Mutating a nanobody against a Thermotogae acylphosphatase

The target, acylphosphatase from Thermotogae: MKASYKVLISGRVQGVGFRNFAYRRARKLGVCGYVRNLSDGRVEIVVSGNKSAVDSFLEDVKRGPMMARVADVEIDPVDVPDISGFIIE

The starting binder, a nanobody (VHH) numbered sequentially along its chain: QVQLQESGGGLVQAGGSLRLSCAASGSDSIFAHMDWDRQAPGKQRELVATISSDGTTFYADSVKGRFTISRDNAKNTVYLQMNSLKPEDTAVYYCNAVEAYSEYDYTEYWGQGTQVTVSS

This is the structural model for those sequences.
């Protein structure tokens, strides 16, 4: 069962290794998509894959890496084209 | 070693204003983030506001529109302008700074806190 989400993460989330954290977790869980920093200070993730793997990825993102302070996570279903791998943009 | 020193706390009437300052010493680095956290009695410490080295800010919903974070990188100092204060803003306010050496290597520093008390 496949799930795809766009995730917007607010708080102390840029400049704390968040993009590399997301990349490493995505690779370990076998999910696809991308992560990028937005100019408004948020981190944007698009994630797609097996629903159980995506759910695990979302739990990791809600915690963030050690130096992150995640204040809010906005998760919306999306239709994405097939994305190969997980990239840092 | 890096030391963070908060100042500007005190007792203020509801609707009033305070400005907190936090000066960092012991590092020539521009910190990746400088933050204000607060801890009310019996509650967990929470992030109030953060400002990155390039000036990008985030605010907790409870303080948006009332609090303004700013920093002076030349002085390694972060400020919190607190306007329209409410009794629920009563807390110890802690300064925090993150020094980043790489994508994987970070150090976090905390001040000792300054008390803010807002009476009704």
């Amino acid at each position: 069962m496949k799930a795809s989400y766009k995730v917007l993460i607010s708080g102390r989330v840029q400049g704390v290794g968040f993009r590399n954290f997301a990349y490493r977790r995505a690779r370990k869980l076998g999910v696809c998509g991308y992560v990028r920093n937005l100019s408004d200070g948020r981190v944007e993730i698009v994630v797609s894959g097996n629903k159980s793997a995506v759910d695990s990825f979302l739990e990791d993102v809600k915690r963030g890496p050690m130096m992150a302070r995640v204040a809010d996570v906005e998760i919306d279903p999306v239709d994405v084209p097939d994305i190969s791998g997980f990239i840092i943009e | 070693q890096v030391q963070l020193q908060e100042s500007g706390g005190g007792l203020v009437q509801a609707g009033g204003s305070l400005r907190l300052s936090c000066a960092a010493s012991g590092s020539d680095s521009i910190f990746a983030h400088m933050d204000w956290d607060r801890q009310a009695p019996g509650k967990q410490r929470e992030l109030v506001a953060t400002i990155s080295s390039d000036g990008t800010t985030f605010y907790a919903d409870s303080v948006k529109g009332r609090f303004t974070i700013s920093r002076d990188n030349a002085k390694n100092t972060v400020y919190l302008q607190m306007n329209s204060l409410k009794p629920e803003d009563t807390a110890v306010y802690y300064c925090n700074a993150v020094e980043a050496y790489s994508e994987y290597d970070y150090t976090e520093y905390w001040g000792q806190g300054t008390q803010v008390t807002v009476s009704s």

All structures and binding outcomes here are computed predictions, not measurements.

Trial 1. Binder tyrosine 106, in the CDR3 loop, is mutated to arginine. The tyrosine lies against target Val16, Gly17 and Met67 and hydrogen-bonds to the Gly17 backbone. The predicted consequence is weakened binding, and the starting design remains the running best. The variant cannot be placed reliably on the target, so its contacts are unknown. A flexible, charged chain is probably a poor substitute for a ring on this largely nonpolar patch.

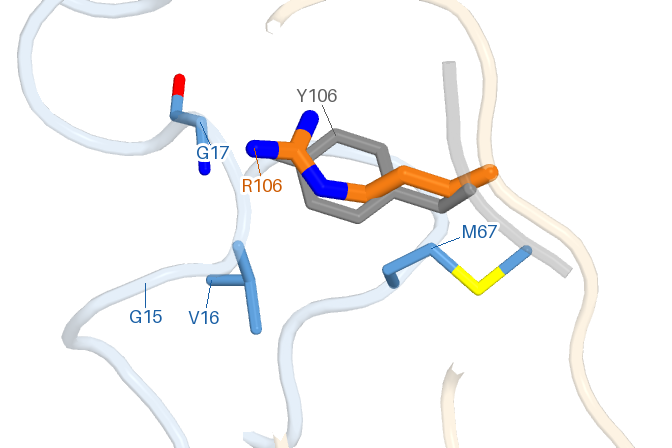
Tyrosine 106 to arginine near target Gly15, Val16, Gly17 and Met67, with the old side chain gray, the new one orange and the target's residues blue. Here and below, any dashes link polar atoms that lie close in one sampled model; some don't hold up in repeat predictions, and the text doesn't count them.

Trial 2. Binder phenylalanine 58, in CDR2, is mutated to threonine. Its ring covers target Ser10, Gly11 and Ala71. The substitution is predicted to reduce affinity and is discarded. No dependable binding arrangement emerges. These small target residues offer a shallow surface, which threonine is likely too short to cover.

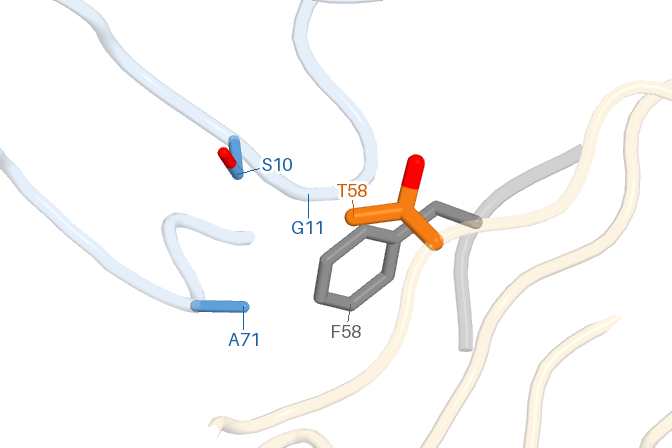
Phenylalanine 58 to threonine, with target Ser10, Gly11 and Ala71.

Trial 3. Binder asparagine 96, which hydrogen-bonds from CDR3 to target Arg12, is mutated to aspartate. Upon this mutation, the complex is expected to form less readily, so asparagine stays. The variant's position on the target is uncertain. An acid beside an arginine looks attractive, but binder Asp35 and Glu108 already pair with Arg12, and further negative charge may repel them.

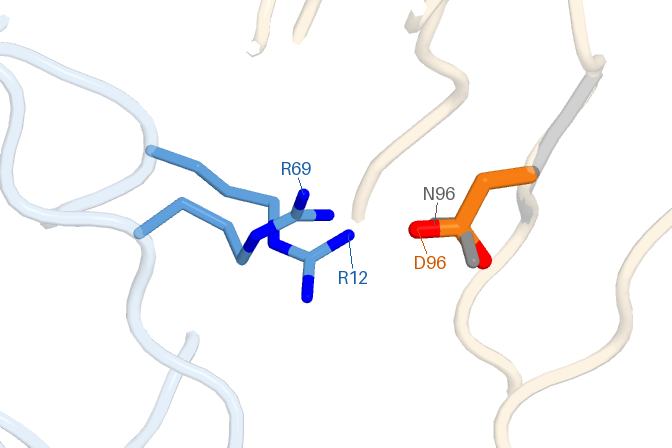
Asparagine 96 to aspartate, with the variant overlaid on the earlier design's pose beside target Arg12 and Arg69.

Trial 4. Binder glutamate 108, in CDR3, is mutated to methionine. The glutamate forms a salt bridge with target Arg12 and rests against Met67. Introducing methionine decreases the predicted affinity, and the running best is unchanged. The modelled complex is too uncertain to show contacts. Methionine could suit Met67, but it cannot make a salt bridge, which is the likely cost.

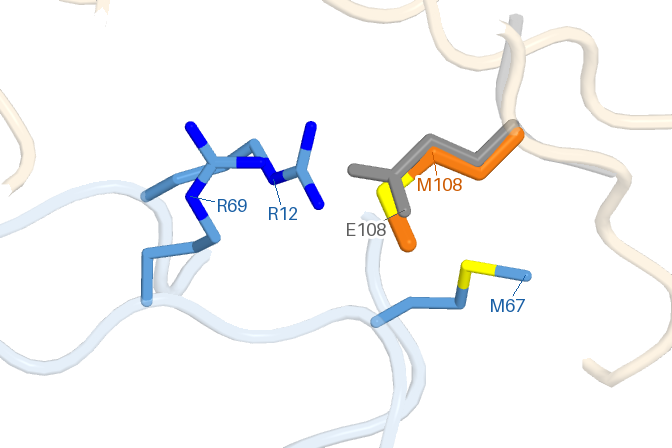
Glutamate 108 to methionine, with target Arg12, Met67 and Arg69.

Trial 5. Binder valine 98, a CDR3 residue nestled against target Arg12 and Met67, is mutated to isoleucine. The binder with isoleucine is a weaker predicted hit than the running best and is dropped. It finds no well-defined placement on the target. The side chain gains only one carbon, so the space here may already be full.

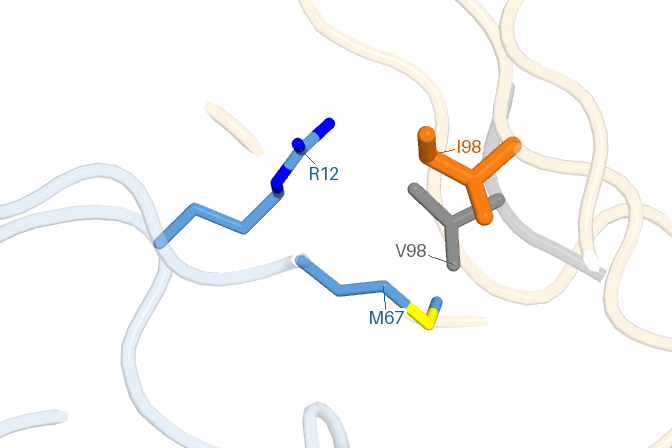
Valine 98 to isoleucine, with target Arg12 and Met67.

Trial 6. Binder glutamate 103, which hydrogen-bonds from CDR3 to target Asn20, is mutated to phenylalanine. The predicted consequence is greatly strengthened binding, and this variant becomes the running best. The ring settles on the target loop at Gly15, Val16 and Gly17. Binder His33 moves its hydrogen bond from the backbone of target Gln14 to that of Gly15 and now touches Gly15 and Val16, while binder Tyr104 loses its packing against target Arg24. Glycines leave the backbone exposed, and covering it with a flat ring probably outweighs the lost contacts.

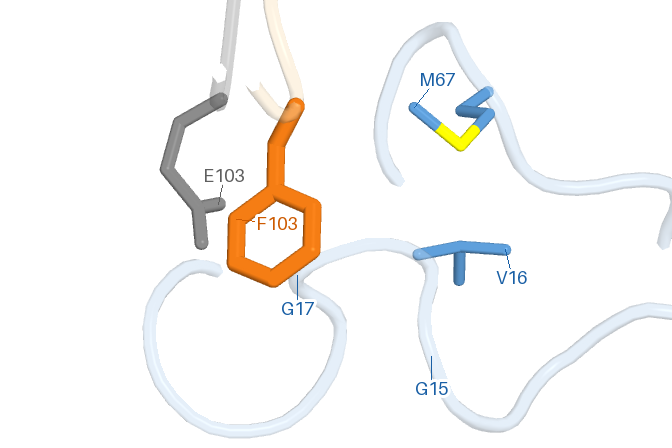
Glutamate 103 to phenylalanine, with the old binder overlaid on the new pose beside target Gly15, Val16, Gly17 and Met67.

Trial 7. Binder threonine 56, in CDR2, is mutated to valine. The threonine only grazes target Gln14 and Gly41. The substitution enhances predicted affinity and joins Phe103 in the running best. Valine brushes the same residues just as lightly, so the contacts do not explain the gain. Replacing a hydroxyl with a methyl group may make this edge of the interface easier to shield from water.

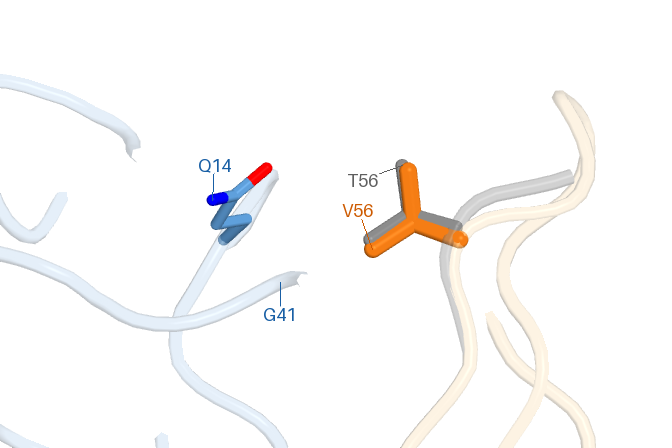
Threonine 56 to valine, with target Gln14 and Gly41.

Trial 8. Binder histidine 33, in CDR1, is mutated to tryptophan. The histidine sits against target Arg12, Gly15 and Val16 and hydrogen-bonds to the Gly15 backbone. Upon this mutation, the complex is predicted to form far less readily, so histidine is kept. Tryptophan touches Arg12, Gln14 and Val16 but loses both the packing and the bond at Gly15. The larger ring probably cannot take up the position that the bond requires.

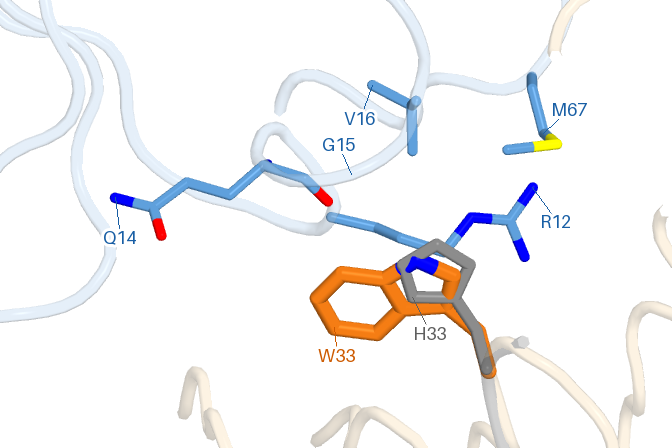
Histidine 33 to tryptophan, with target Arg12, Gln14, Gly15, Val16 and Met67.

Trial 9. Binder phenylalanine 58, still lying over target Ser10, Gly11 and Ala71, is mutated to tryptophan. Introducing tryptophan increases the predicted affinity, and the mutation is carried forward with Val56 and Phe103. The new ring keeps those contacts and extends to target Gly41, while binder Trp110, in the framework, comes to rest against target Arg69. Together with the threonine result, this suggests that the shallow surface rewards broad coverage.

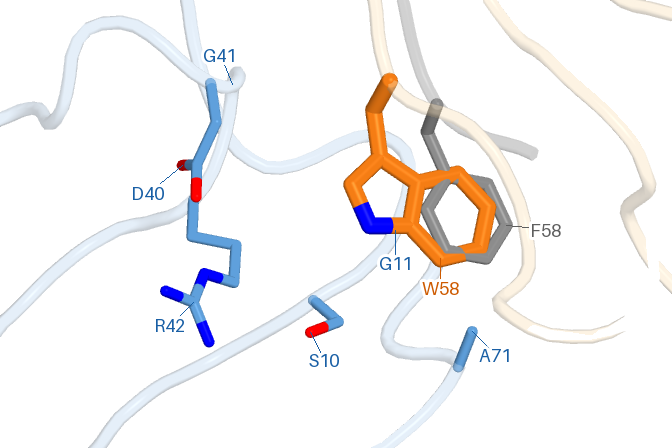
Phenylalanine 58 to tryptophan, with target Ser10, Gly11, Asp40, Gly41, Arg42 and Ala71.

Trial 10. Binder tyrosine 104, in CDR3, is mutated to glycine. The tyrosine hydrogen-bonds to Arg24 in a target helix. The binder with glycine is a weaker predicted hit than the running best, so tyrosine stays. Glycine makes no lasting contact. Binder His33 also loses its hold on target Gly15 and Val16 and bonds to the Gln14 backbone again. Beyond removing a hydrogen bond, glycine may loosen CDR3 enough to disturb neighbouring contacts.

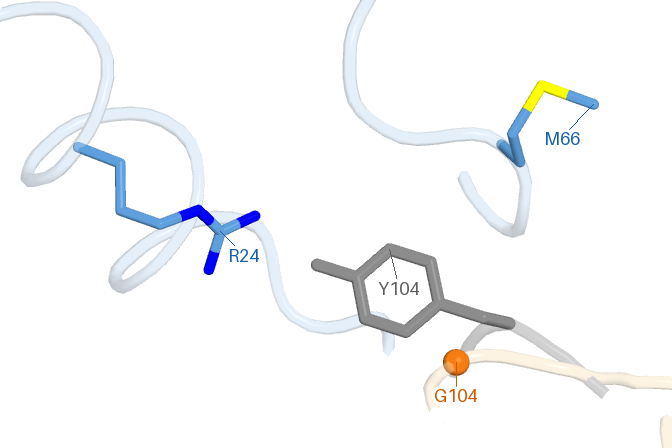
Tyrosine 104 to glycine, with target Arg24 and Met66.

Trial 11. Binder histidine 33 is again mutated to tryptophan, now with Trp58 present. The histidine still touches target Arg12, Gly15 and Val16 and bonds to the Gly15 backbone. The predicted consequence is greatly weakened binding, and the mutation is rejected. Tryptophan again contacts Arg12, Gln14 and Val16 without that bond. In addition, binder Trp58 loses target Gly41 and binder Phe103 loses target Gly15, suggesting that the extra bulk pushes other residues out of place.

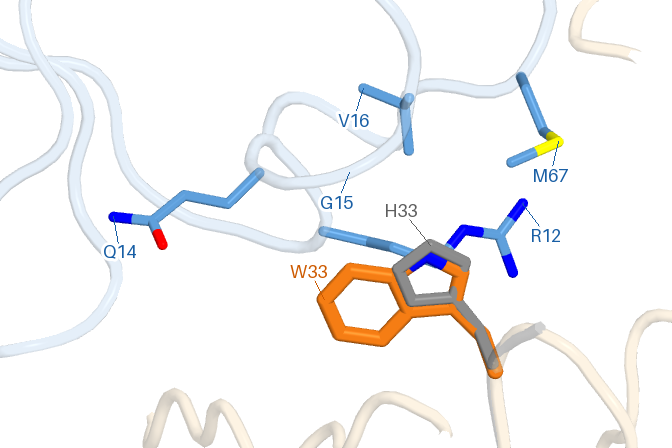
Histidine 33 to tryptophan in the binder carrying Trp58, with target Arg12, Gln14, Gly15, Val16 and Met67.

Trial 12. Binder tryptophan 58, which spans target Ser10, Gly11, Gly41 and Ala71, is mutated to leucine. The substitution sharply reduces predicted affinity, and tryptophan is retained. No reliable complex is obtained. Since leucine is hydrophobic too, the variants at this position suggest that a wide, flat ring matters more than nonpolar character alone.

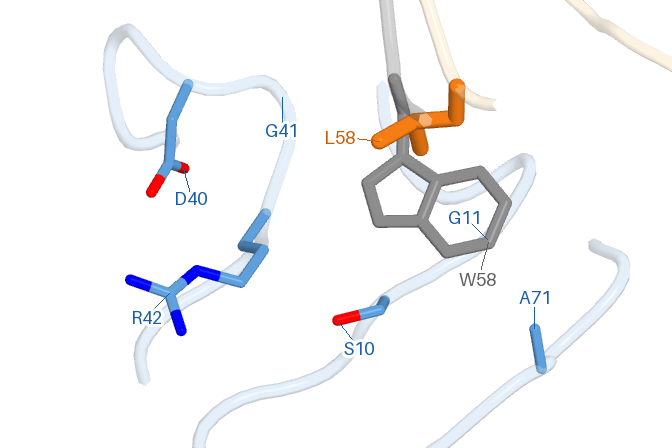
Tryptophan 58 to leucine, with target Ser10, Gly11, Asp40, Gly41, Arg42 and Ala71.

Trial 13. Binder aspartate 35, in CDR1, is mutated to histidine. In the running best, the aspartate forms salt bridges with target Arg12 and Arg69. Upon this mutation, the complex is expected to form less readily, so aspartate stays. Histidine manages only a hydrogen bond to Arg12. Binder Asn96 loses its own bond to Arg12, and binder Trp110 parts from Arg69. The negative charge probably holds both arginines in place for their other partners.

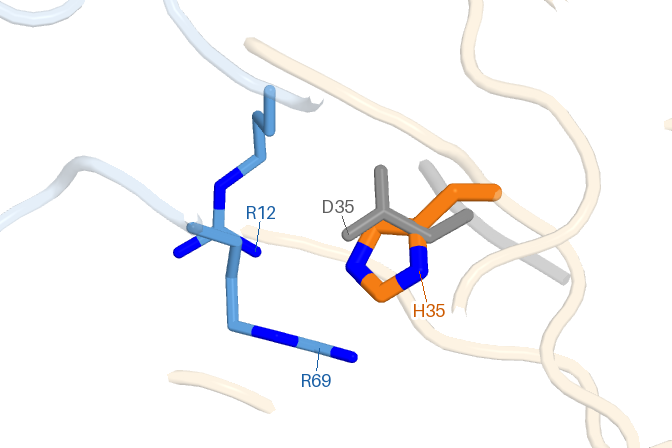
Aspartate 35 to histidine, with target Arg12 and Arg69.

Trial 14. Binder phenylalanine 103, which now covers target Gly15, Val16, Gly17 and Met67, is mutated to tyrosine. Introducing tyrosine leaves the predicted affinity about unchanged, and the running best keeps phenylalanine. Tyrosine touches the same residues. The ring appears to do the work, with the hydroxyl tolerated but adding no evident benefit.

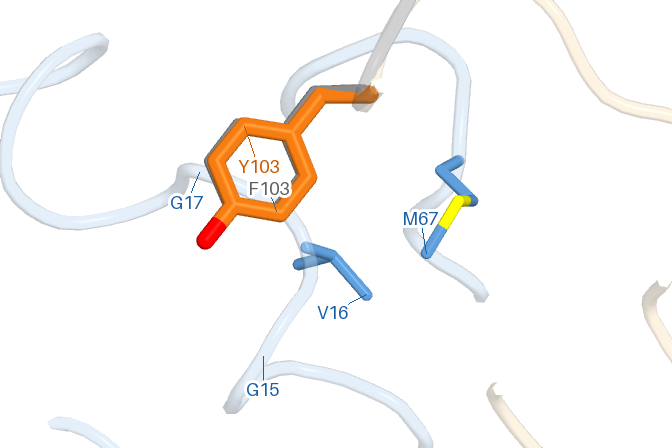
Phenylalanine 103 to tyrosine, with target Gly15, Val16, Gly17 and Met67.

Trial 15. Binder tyrosine 106 is mutated to aspartate. In the running best, this tyrosine lies against target Met66 and Met67 and hydrogen-bonds to the Met66 backbone. The binder with aspartate is a far weaker predicted hit and is set aside. Its placement on the target is unresolved. Both a positive and a negative replacement lower predicted binding here, which points to a need for an uncharged side chain large enough to cover methionine.

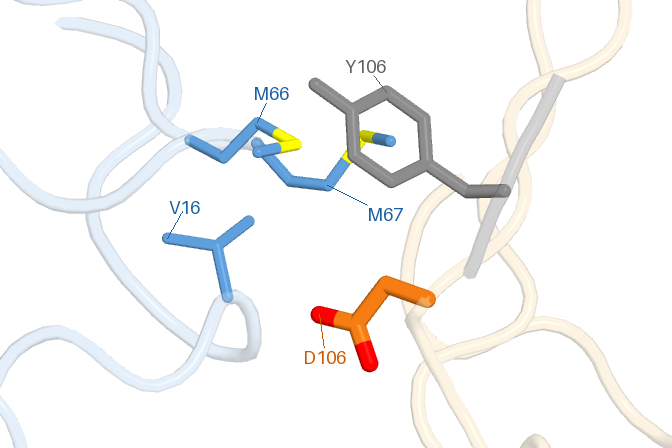
Tyrosine 106 to aspartate, with target Val16, Met66 and Met67.

Trial 16. Binder phenylalanine 103, resting on target Gly15, Val16, Gly17 and Met67, is mutated to proline. The predicted consequence is weakened binding, so phenylalanine remains. Proline makes only glancing contact with Val16, Gly17 and Met67. Binder His33 lets go of target Gly15 and returns its hydrogen bond to the Gln14 backbone. Proline likely lacks the reach of either aromatic ring, and its rigid backbone may also reshape CDR3.

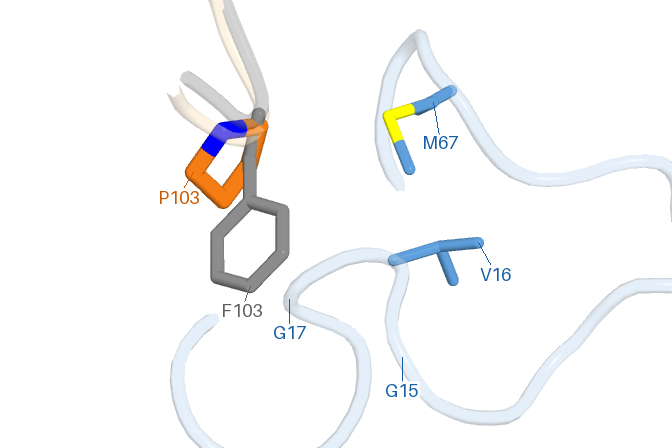
Phenylalanine 103 to proline, with target Gly15, Val16, Gly17 and Met67.

The best design overall comes from trial 9 and combines threonine 56 to valine, phenylalanine 58 to tryptophan and glutamate 103 to phenylalanine. It is predicted to bind far better than the starting nanobody, with a confidently modelled interface.

Its sequence: QVQLQESGGGLVQAGGSLRLSCAASGSDSIFAHMDWDRQAPGKQRELVATISSDGVTWYADSVKGRFTISRDNAKNTVYLQMNSLKPEDTAVYYCNAVEAYSFYDYTEYWGQGTQVTVSS

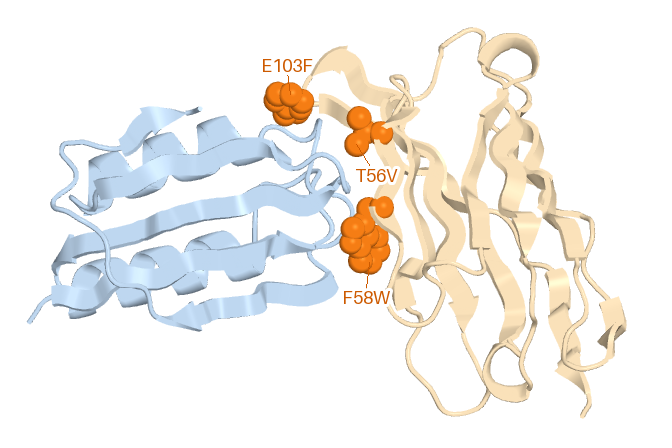
The whole final complex, with the target pale blue, the binder pale orange and the side chains that differ from the start as orange spheres.

For this target, the predictions favor aromatic rings laid over small residues. Binder position 103 suits phenylalanine or tyrosine across target Gly15 to Gly17 and Met67, and position 58 does best with tryptophan over target Ser10, Gly11, Gly41 and Ala71. They also favor a matched polar network around target Arg12 and Arg69: acids at binder positions 35 and 108, with neutral asparagine at 96. Binder Asp37 pairs with Arg69 as well, though it is untested.

Around these, the preferred binder residues are histidine 33 against the target Gly15 backbone, valine 56 beside Gln14, valine 98 against Met67, tyrosine 104 bonded to Arg24 and tyrosine 106 on Met66 and Met67. The predictions argue against extra bulk at 33 or 98, smaller nonaromatic side chains at 58, 103 or 104, charge at 96 or 106, and removal of the acid at 35 or 108.